The target was the cold shock-like protein CspC from Bacteroidota, possibly a single domain of it: MKKYFNTITIIMNTGKVKFFNESKGFGFIIDNESSKEYFVHITGLIDEIREDDEVTFDLKEGRKGLNAVNVKVV

The starting nanobody, numbered sequentially along its chain, was: QVQLVESGGGPVEAGGSLRLSCAASGRISSRTILAWFRQAPGKEREFLSVLVWANGFTSIADSVKGRFTMSRDPAKITVYLQMNGLKPEDTAVYYCAATILRGDTLNLEEEGFDDWGQGTQVTVSS

Backbone model:
Amino acid sequence: MKKYFNTITIIMNTGKVKFFNESKGFGFIIDNESSKEYFVHITGLIDEIREDDEVTFDLKEGRKGLNAVNVKVV
Amino acid sequence: QVQLVESGGGPVEAGGSLRLSCAASGRISSRTILAWFRQAPGKEREFLSVLVWANGFTSIADSVKGRFTMSRDPAKITVYLQMNGLKPEDTAVYYCAATILRGDTLNLEEEGFDDWGQGTQVTVSS
């Protein structure tokens, strides 16, 4: 059982933009690992995003559950 | 999968420096992991460094820490291995490798990586 001698832990939220409505200032991101969808408000963006962009993001507790924040295009 | 092409190897004098390049193509995503390994004659492939494509995070093996650094150029989809203070024992074939991060644990052994380049020879003379 020596299969784990050399490992590292990397905690990273990655996803793909499902859509982003610029006029309404919100969209959704699909998590690459879980396939869960997370709401993103325009104030949670570091970069401008559009449908199908690959992004990294953090999760923050909002009123209706976890929101994507600090969203950055890869 | 990911195609990988190493370059920049060659002869170098002890104490010298060399920068290796690995051009990547194919399916590069936010969870792509790139790494450098080397294999000296008669030895197993040795992990040297790893880079997370999405954010540029790197980790480097203790055996070369302080002498080797890994970096990327996102525009060229290329990763580099900067090697300083080279010694004859650094003589090896250097390989670029790629895998996908699944979950939060990454296996840094040879079997943890799916795609490999052809390798580039580095020969350090006294």

Every structure and every shift in binding described here came from computation, and none was measured.

Round one made two changes to the nanobody, Arg31Lys + Val50Ile. In CDR1, Arg31 formed a salt bridge with the target's Glu33 and hydrogen-bonded to Thr14 and the backbone of Met12. In CDR2, Val50 only grazed the target's Ile8. The pair was expected to reduce affinity, and the variant could not be placed reliably. Lysine keeps the charge but makes fewer hydrogen bonds than arginine, which may have mattered, though Ile50 could also have been responsible. The starting design remained the template, the best design so far.

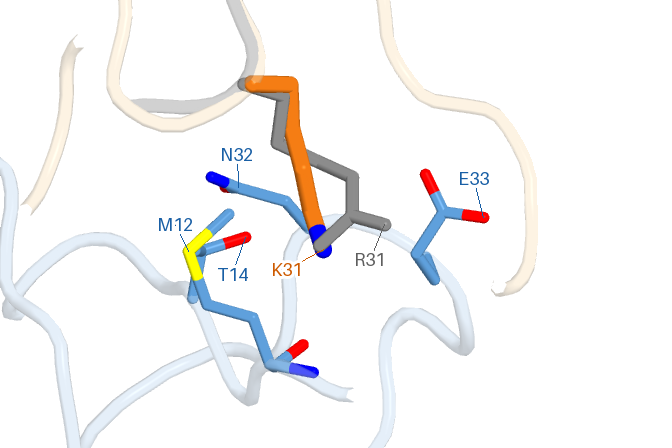
Arg31Lys, laid onto the template's pose, with the old side chain in gray, the new one in orange, and target residues Met12, Thr14, Asn32 and Glu33 in blue. Here and below, any dashes link polar atoms that lie close in one sampled model; the description keeps to bonds found in a majority of the models.

Round two tried Arg31Met + Asp104Leu. Alongside Arg31 and its polar network, this altered CDR3, where Asp104 lay against the target's Thr9 and Ile11 and paired its backbone with Ile10. Affinity was expected to fall, so the template stayed. No trustworthy pose emerged. Methionine cannot form a salt bridge, but either change could have caused the loss.

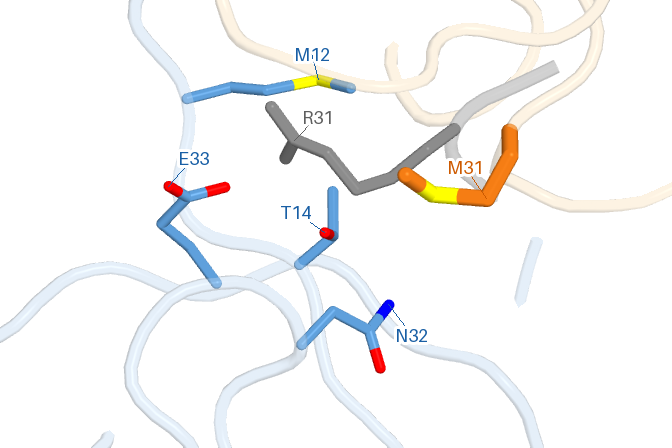
Arg31Met beside the target's Met12, Thr14, Asn32 and Glu33.

Next came Ser30Thr + Thr105Gln. Ser30 rested on the target's Thr14 and hydrogen-bonded to Asn32 and Glu54, while Thr105 sat against Thr7. These changes were expected to weaken binding and were dropped. The pose was uncertain. Both side chains had grown, so crowding was possible at either site.

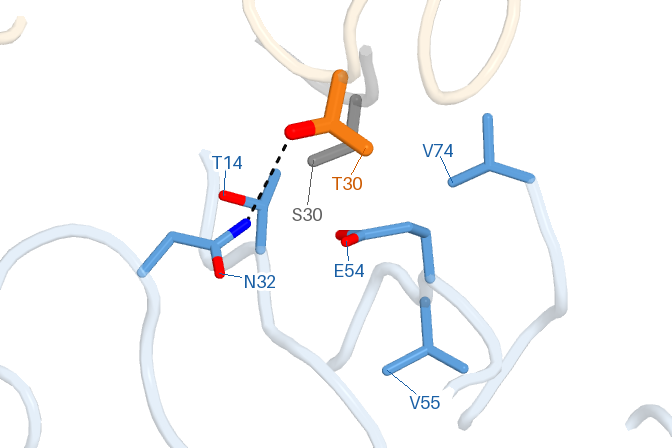
Ser30Thr among the target's Thr14, Asn32, Glu54, Val55 and Val74.

Round four moved along CDR3 with Leu106His + Glu109Thr. Leu106 met the target's Ile8 through both its side chain and a backbone hydrogen bond, and Glu109 leaned on Asn6. The expected effect was lower affinity, and the template was kept. With no dependable pose, I could only suspect that polar histidine suited the isoleucine poorly; the shorter Thr109 may have contributed.

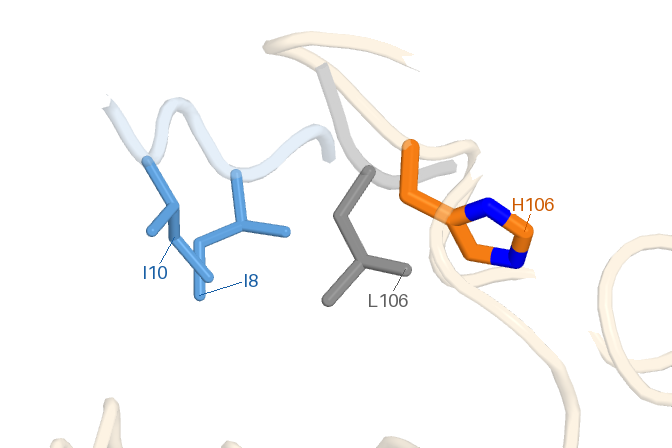
Leu106His next to the target's Ile8 and Ile10.

Round five took Asp104Leu alone, replacing the aspartate that lay over the target's Thr9 and Ile11. By itself, it was expected to reduce affinity, and it was discarded. The complex could not be modelled convincingly. Perhaps this site preferred a side chain with some polar group. The result also meant that round two had said little about Met31.

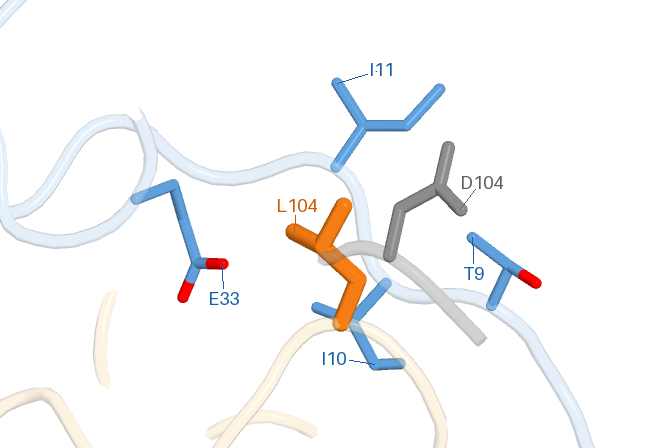
Asp104Leu with the target's Thr9, Ile10, Ile11 and Glu33.

Its neighbor followed, with Gly103Thr. The backbone of Gly103 hydrogen-bonded to the target's Glu33. Weaker binding was predicted, leaving the template unchanged, and the variant found no settled position. Glycine allows backbone angles that other residues resist, so threonine may have strained the loop or simply lacked room.

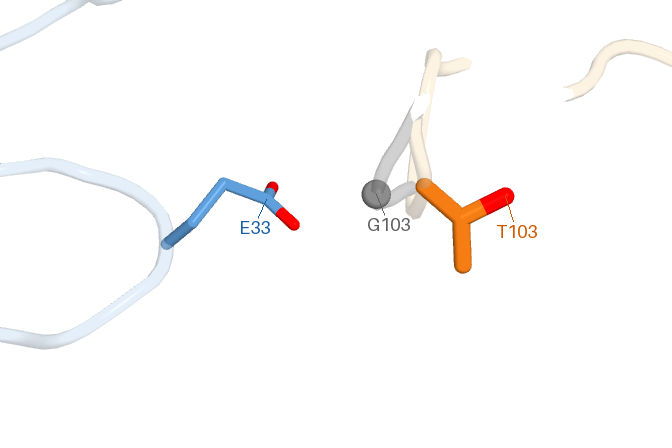
Gly103Thr, laid onto the template's pose, near the target's Glu33.

Round seven combined Arg102Leu + Gly103Ser. Arg102 just brushed the target's Glu33, the same residue that the glycine bonded to. This combination was expected to lower affinity and was set aside. Its placement was unreliable. That fitted a preference for glycine, although losing a positive charge near the glutamate could also have hurt.

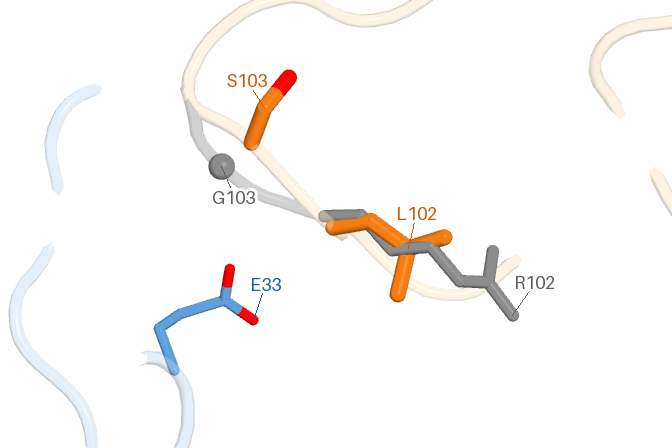
Arg102Leu + Gly103Ser, laid onto the template's pose, near the target's Glu33.

Round eight returned to CDR1 with Ser30Ala, removing the hydroxyl from a residue that touched the target's Thr14 and bonded to Asn32 and Glu54. The change was expected to enhance affinity, and the variant became the template. Ala30 nestled against the target's Thr14 and Val74, with a backbone hydrogen bond to Glu54. The bond to Asn32 disappeared, as did the contact between the nanobody's Ala54 and Val74. A small nonpolar group apparently suited this spot better than a hydroxyl, which is costly to strip of water.

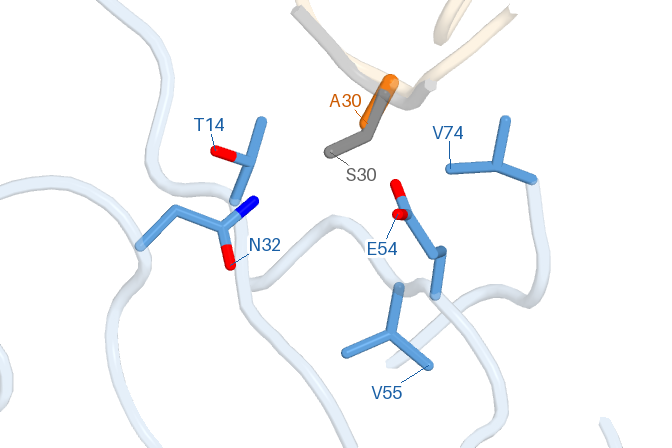
Ser30Ala among the target's Thr14, Asn32, Glu54, Val55 and Val74.

On that template, round nine tested Phe57Tyr + Leu108Phe. Phe57, in CDR2, had no consistent contact with the target. Leu108 lay along the target's Asn6, Thr7 and Ile8, pairing backbones with Asn6. A drop in affinity was expected, and neither change was kept. Phe108 reproduced the leucine's contacts, and Tyr57 only skimmed Ile8. Elsewhere, Ala30 lost its bond to the target's Glu54, and Glu109 traded a bond to the backbone of Asn6 for another to the same residue. These small shifts did not clearly explain the result.

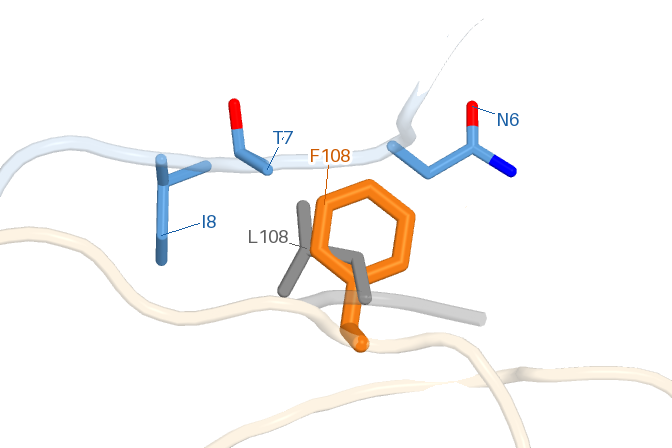
Leu108Phe along the target's Asn6, Thr7 and Ile8.

Round ten brought Leu101Glu + Thr105Asn, both in CDR3. Leu101 pressed on the target's Ile10, and Thr105 on Thr7. Together they were expected to reduce affinity sharply, so the template held. No credible pose was found. Putting a charge against a hydrophobic isoleucine seemed the likelier cause, but Asn105 could not be excluded.

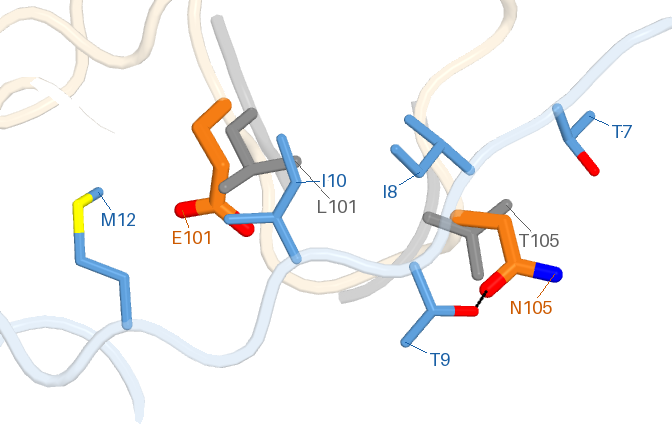
Leu101Glu + Thr105Asn facing the target's Thr7, Ile8, Thr9, Ile10 and Met12.

Then came Asn55Leu + Asp104Tyr. Asn55, in CDR2, scarcely reached the target's Met12. In this template, Asp104 touched the target's Ile11 and paired backbones with Ile10. The expectation was enhanced affinity, and both changes entered the template. Leu55 settled onto Met12, while Tyr104 kept the aspartate's contacts and added a hydrogen bond to Asn13. Ala30 gained packing against the target's Glu54 and the nanobody's Ala54 regained Val74, though Leu108 left Thr7. Leucine plausibly matched the greasy methionine, and tyrosine offered a polar tip that leucine at 104 had lacked. The credit could not be divided between them.

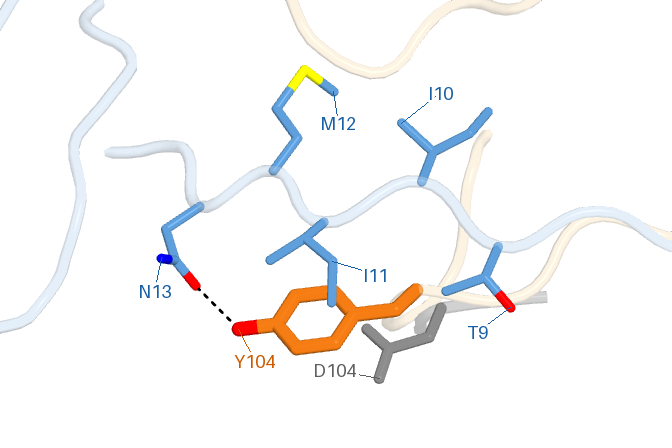
Asp104Tyr beside the target's Thr9, Ile10, Ile11, Met12 and Asn13.

Round twelve was Ser29Gly, at a CDR1 residue in only glancing contact with the target's Glu54. Affinity was expected to stay about the same, and the serine was retained. Glycine touched Glu54 just as lightly. Tyr104 picked up packing on the target's Ile10, while Ala30 lost its packing on Glu54. The serine side chain probably contributed little.

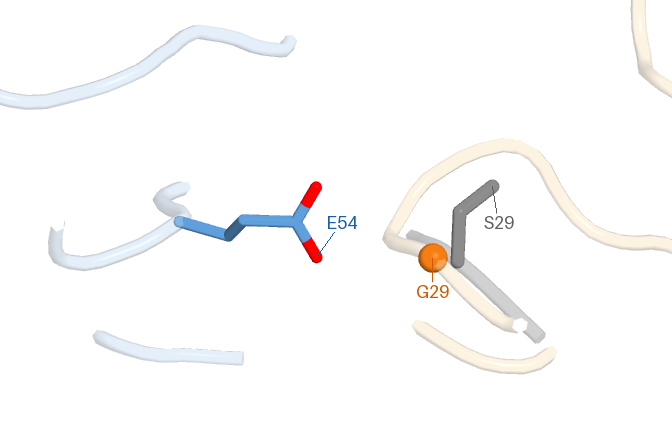
Ser29Gly near the target's Glu54.

Round thirteen paired Val52Asn + Thr105Phe. Val52, in CDR2, covered the target's Ile10 and Met12, and Thr105 still rested on Thr7. Here a large loss of affinity was expected, and the pair was rejected. The pose could not be trusted. An amide may have fitted the hydrophobic patch badly, or phenylalanine may have been too bulky beside Thr7.

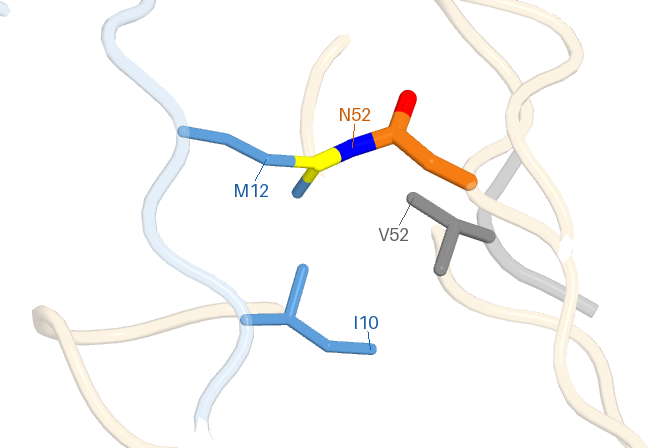
Val52Asn over the target's Ile10 and Met12.

Round fourteen made the single change Ala30Arg. The alanine was tucked against the target's Thr14, Glu54 and Val74, with its backbone bonded to Glu54. Arginine was expected to reduce affinity greatly, so alanine stayed. There was no reliable structure to inspect. Although the nearby glutamate offered an opposite charge, the space was probably too tight, which also fitted the earlier result with threonine.

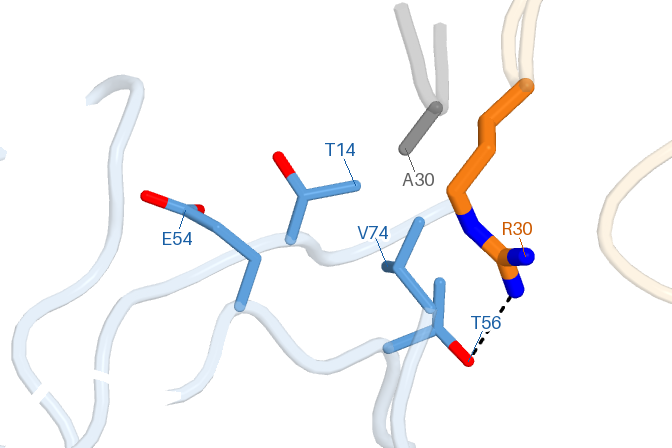
Ala30Arg among the target's Thr14, Glu54, Thr56 and Val74.

Round fifteen changed CDR2 with Val52Thr + Phe57Trp. Val52 lay on the target's Ile10 and Met12, whereas Phe57 made no lasting contact. This pair was expected to enhance affinity and was carried into the template. Trp57 reached the target's Ile8 and Ile10, Thr52 kept Ile10 but released Met12, and Leu55 gained contact with Thr56. The larger indole ring probably covered hydrophobic surface that phenylalanine and tyrosine had largely missed. Threonine, unlike asparagine, preserved valine's branched shape, but whether it helped or was merely tolerated remained open.

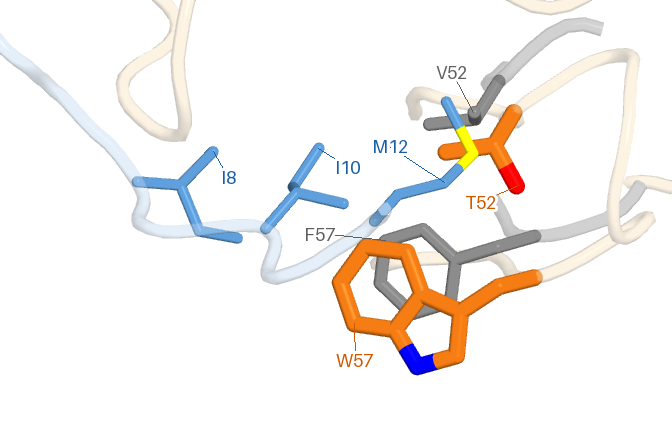
Val52Thr + Phe57Trp against the target's Ile8, Ile10 and Met12.

Round sixteen repeated Ser29Gly on this template, where the serine still only brushed the target's Glu54. Essentially no change in affinity was expected, and the template stood. Glycine kept the faint contact, while Ala30 lost its backbone bond to Glu54. Position 29 again seemed peripheral.

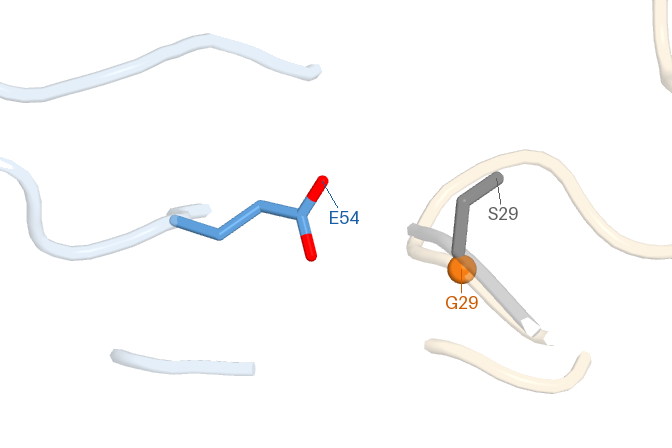
Ser29Gly with the target's Glu54.

Round seventeen tried Leu55Asn + Tyr104Glu. Leu55 sat on the target's Met12 and Thr56. Tyr104 packed against the target's Ile11 and Asn13, hydrogen-bonded to Asn13 and paired backbones with Ile10. The changes were expected to reduce affinity and were not adopted. Asn55 hardly reached Met12, and Glu104 kept Ile10 and Ile11 but lost Asn13. The nanobody's Ala54 gained contact with Met12, while Leu101 lost it and Ala30 lost its packing on Glu54. This largely undid the contacts gained in round eleven, supporting their value, again without separating the two positions.

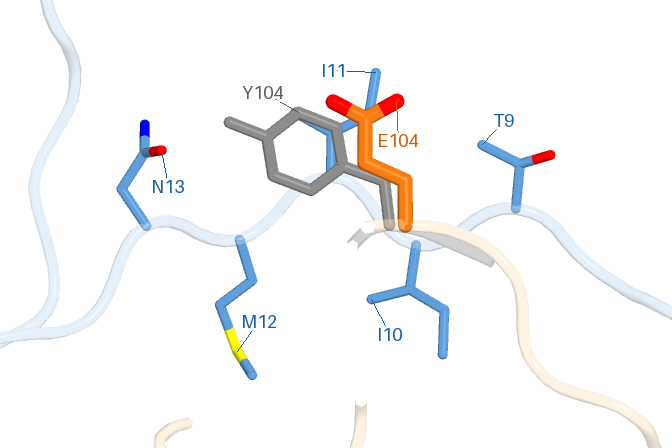
Tyr104Glu beside the target's Thr9, Ile10, Ile11, Met12 and Asn13.

The best design was therefore the one from round fifteen, carrying Ser30Ala + Val52Thr + Asn55Leu + Phe57Trp + Asp104Tyr. It was expected to bind far more tightly than the starting nanobody, and its interface was predicted with confidence.

Its sequence was: QVQLVESGGGPVEAGGSLRLSCAASGRISARTILAWFRQAPGKEREFLSVLTWALGWTSIADSVKGRFTMSRDPAKITVYLQMNGLKPEDTAVYYCAATILRGYTLNLEEEGFDDWGQGTQVTVSS

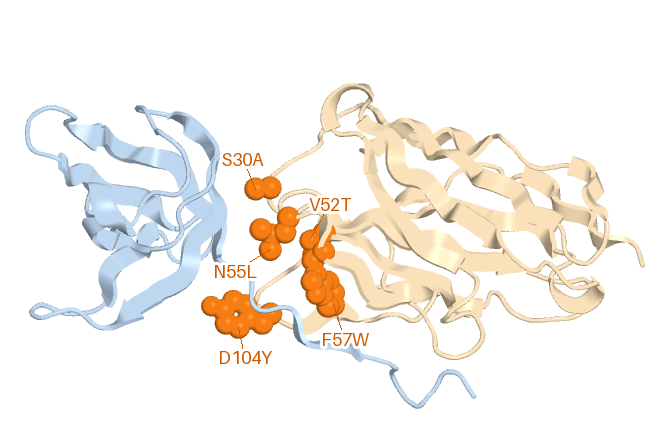
The whole final complex, with the target in pale blue, the nanobody in pale orange, and the side chains that differ from the start as orange spheres.

So what did this target want? The predictions favored a CDR3 running along its Asn6 to Ile10 stretch, with backbone hydrogen bonds from nanobody positions 104, 106 and 108. They favored hydrophobic cover for the target's Ile8, Ile10 and Met12, supplied by leucines at 55, 101, 106 and 108 and tryptophan at 57, with a compact, branched residue at 52. Around that patch, the preferred design had tyrosine at 104 reaching the target's Asn13, arginine at 31 linking Met12, Thr14 and Glu33, and threonine at 105 against Thr7. Small residues did best in two places, alanine at 30 and glycine at 103, while position 29 mattered little.

The clearest things to avoid, each tested alone, were arginine at 30, threonine at 103 and leucine at 104. With less certainty, because those changes came in pairs, the predictions also disfavored replacing Arg31 or Thr105, and putting a charge, an amide or a histidine against the target's hydrophobic patch.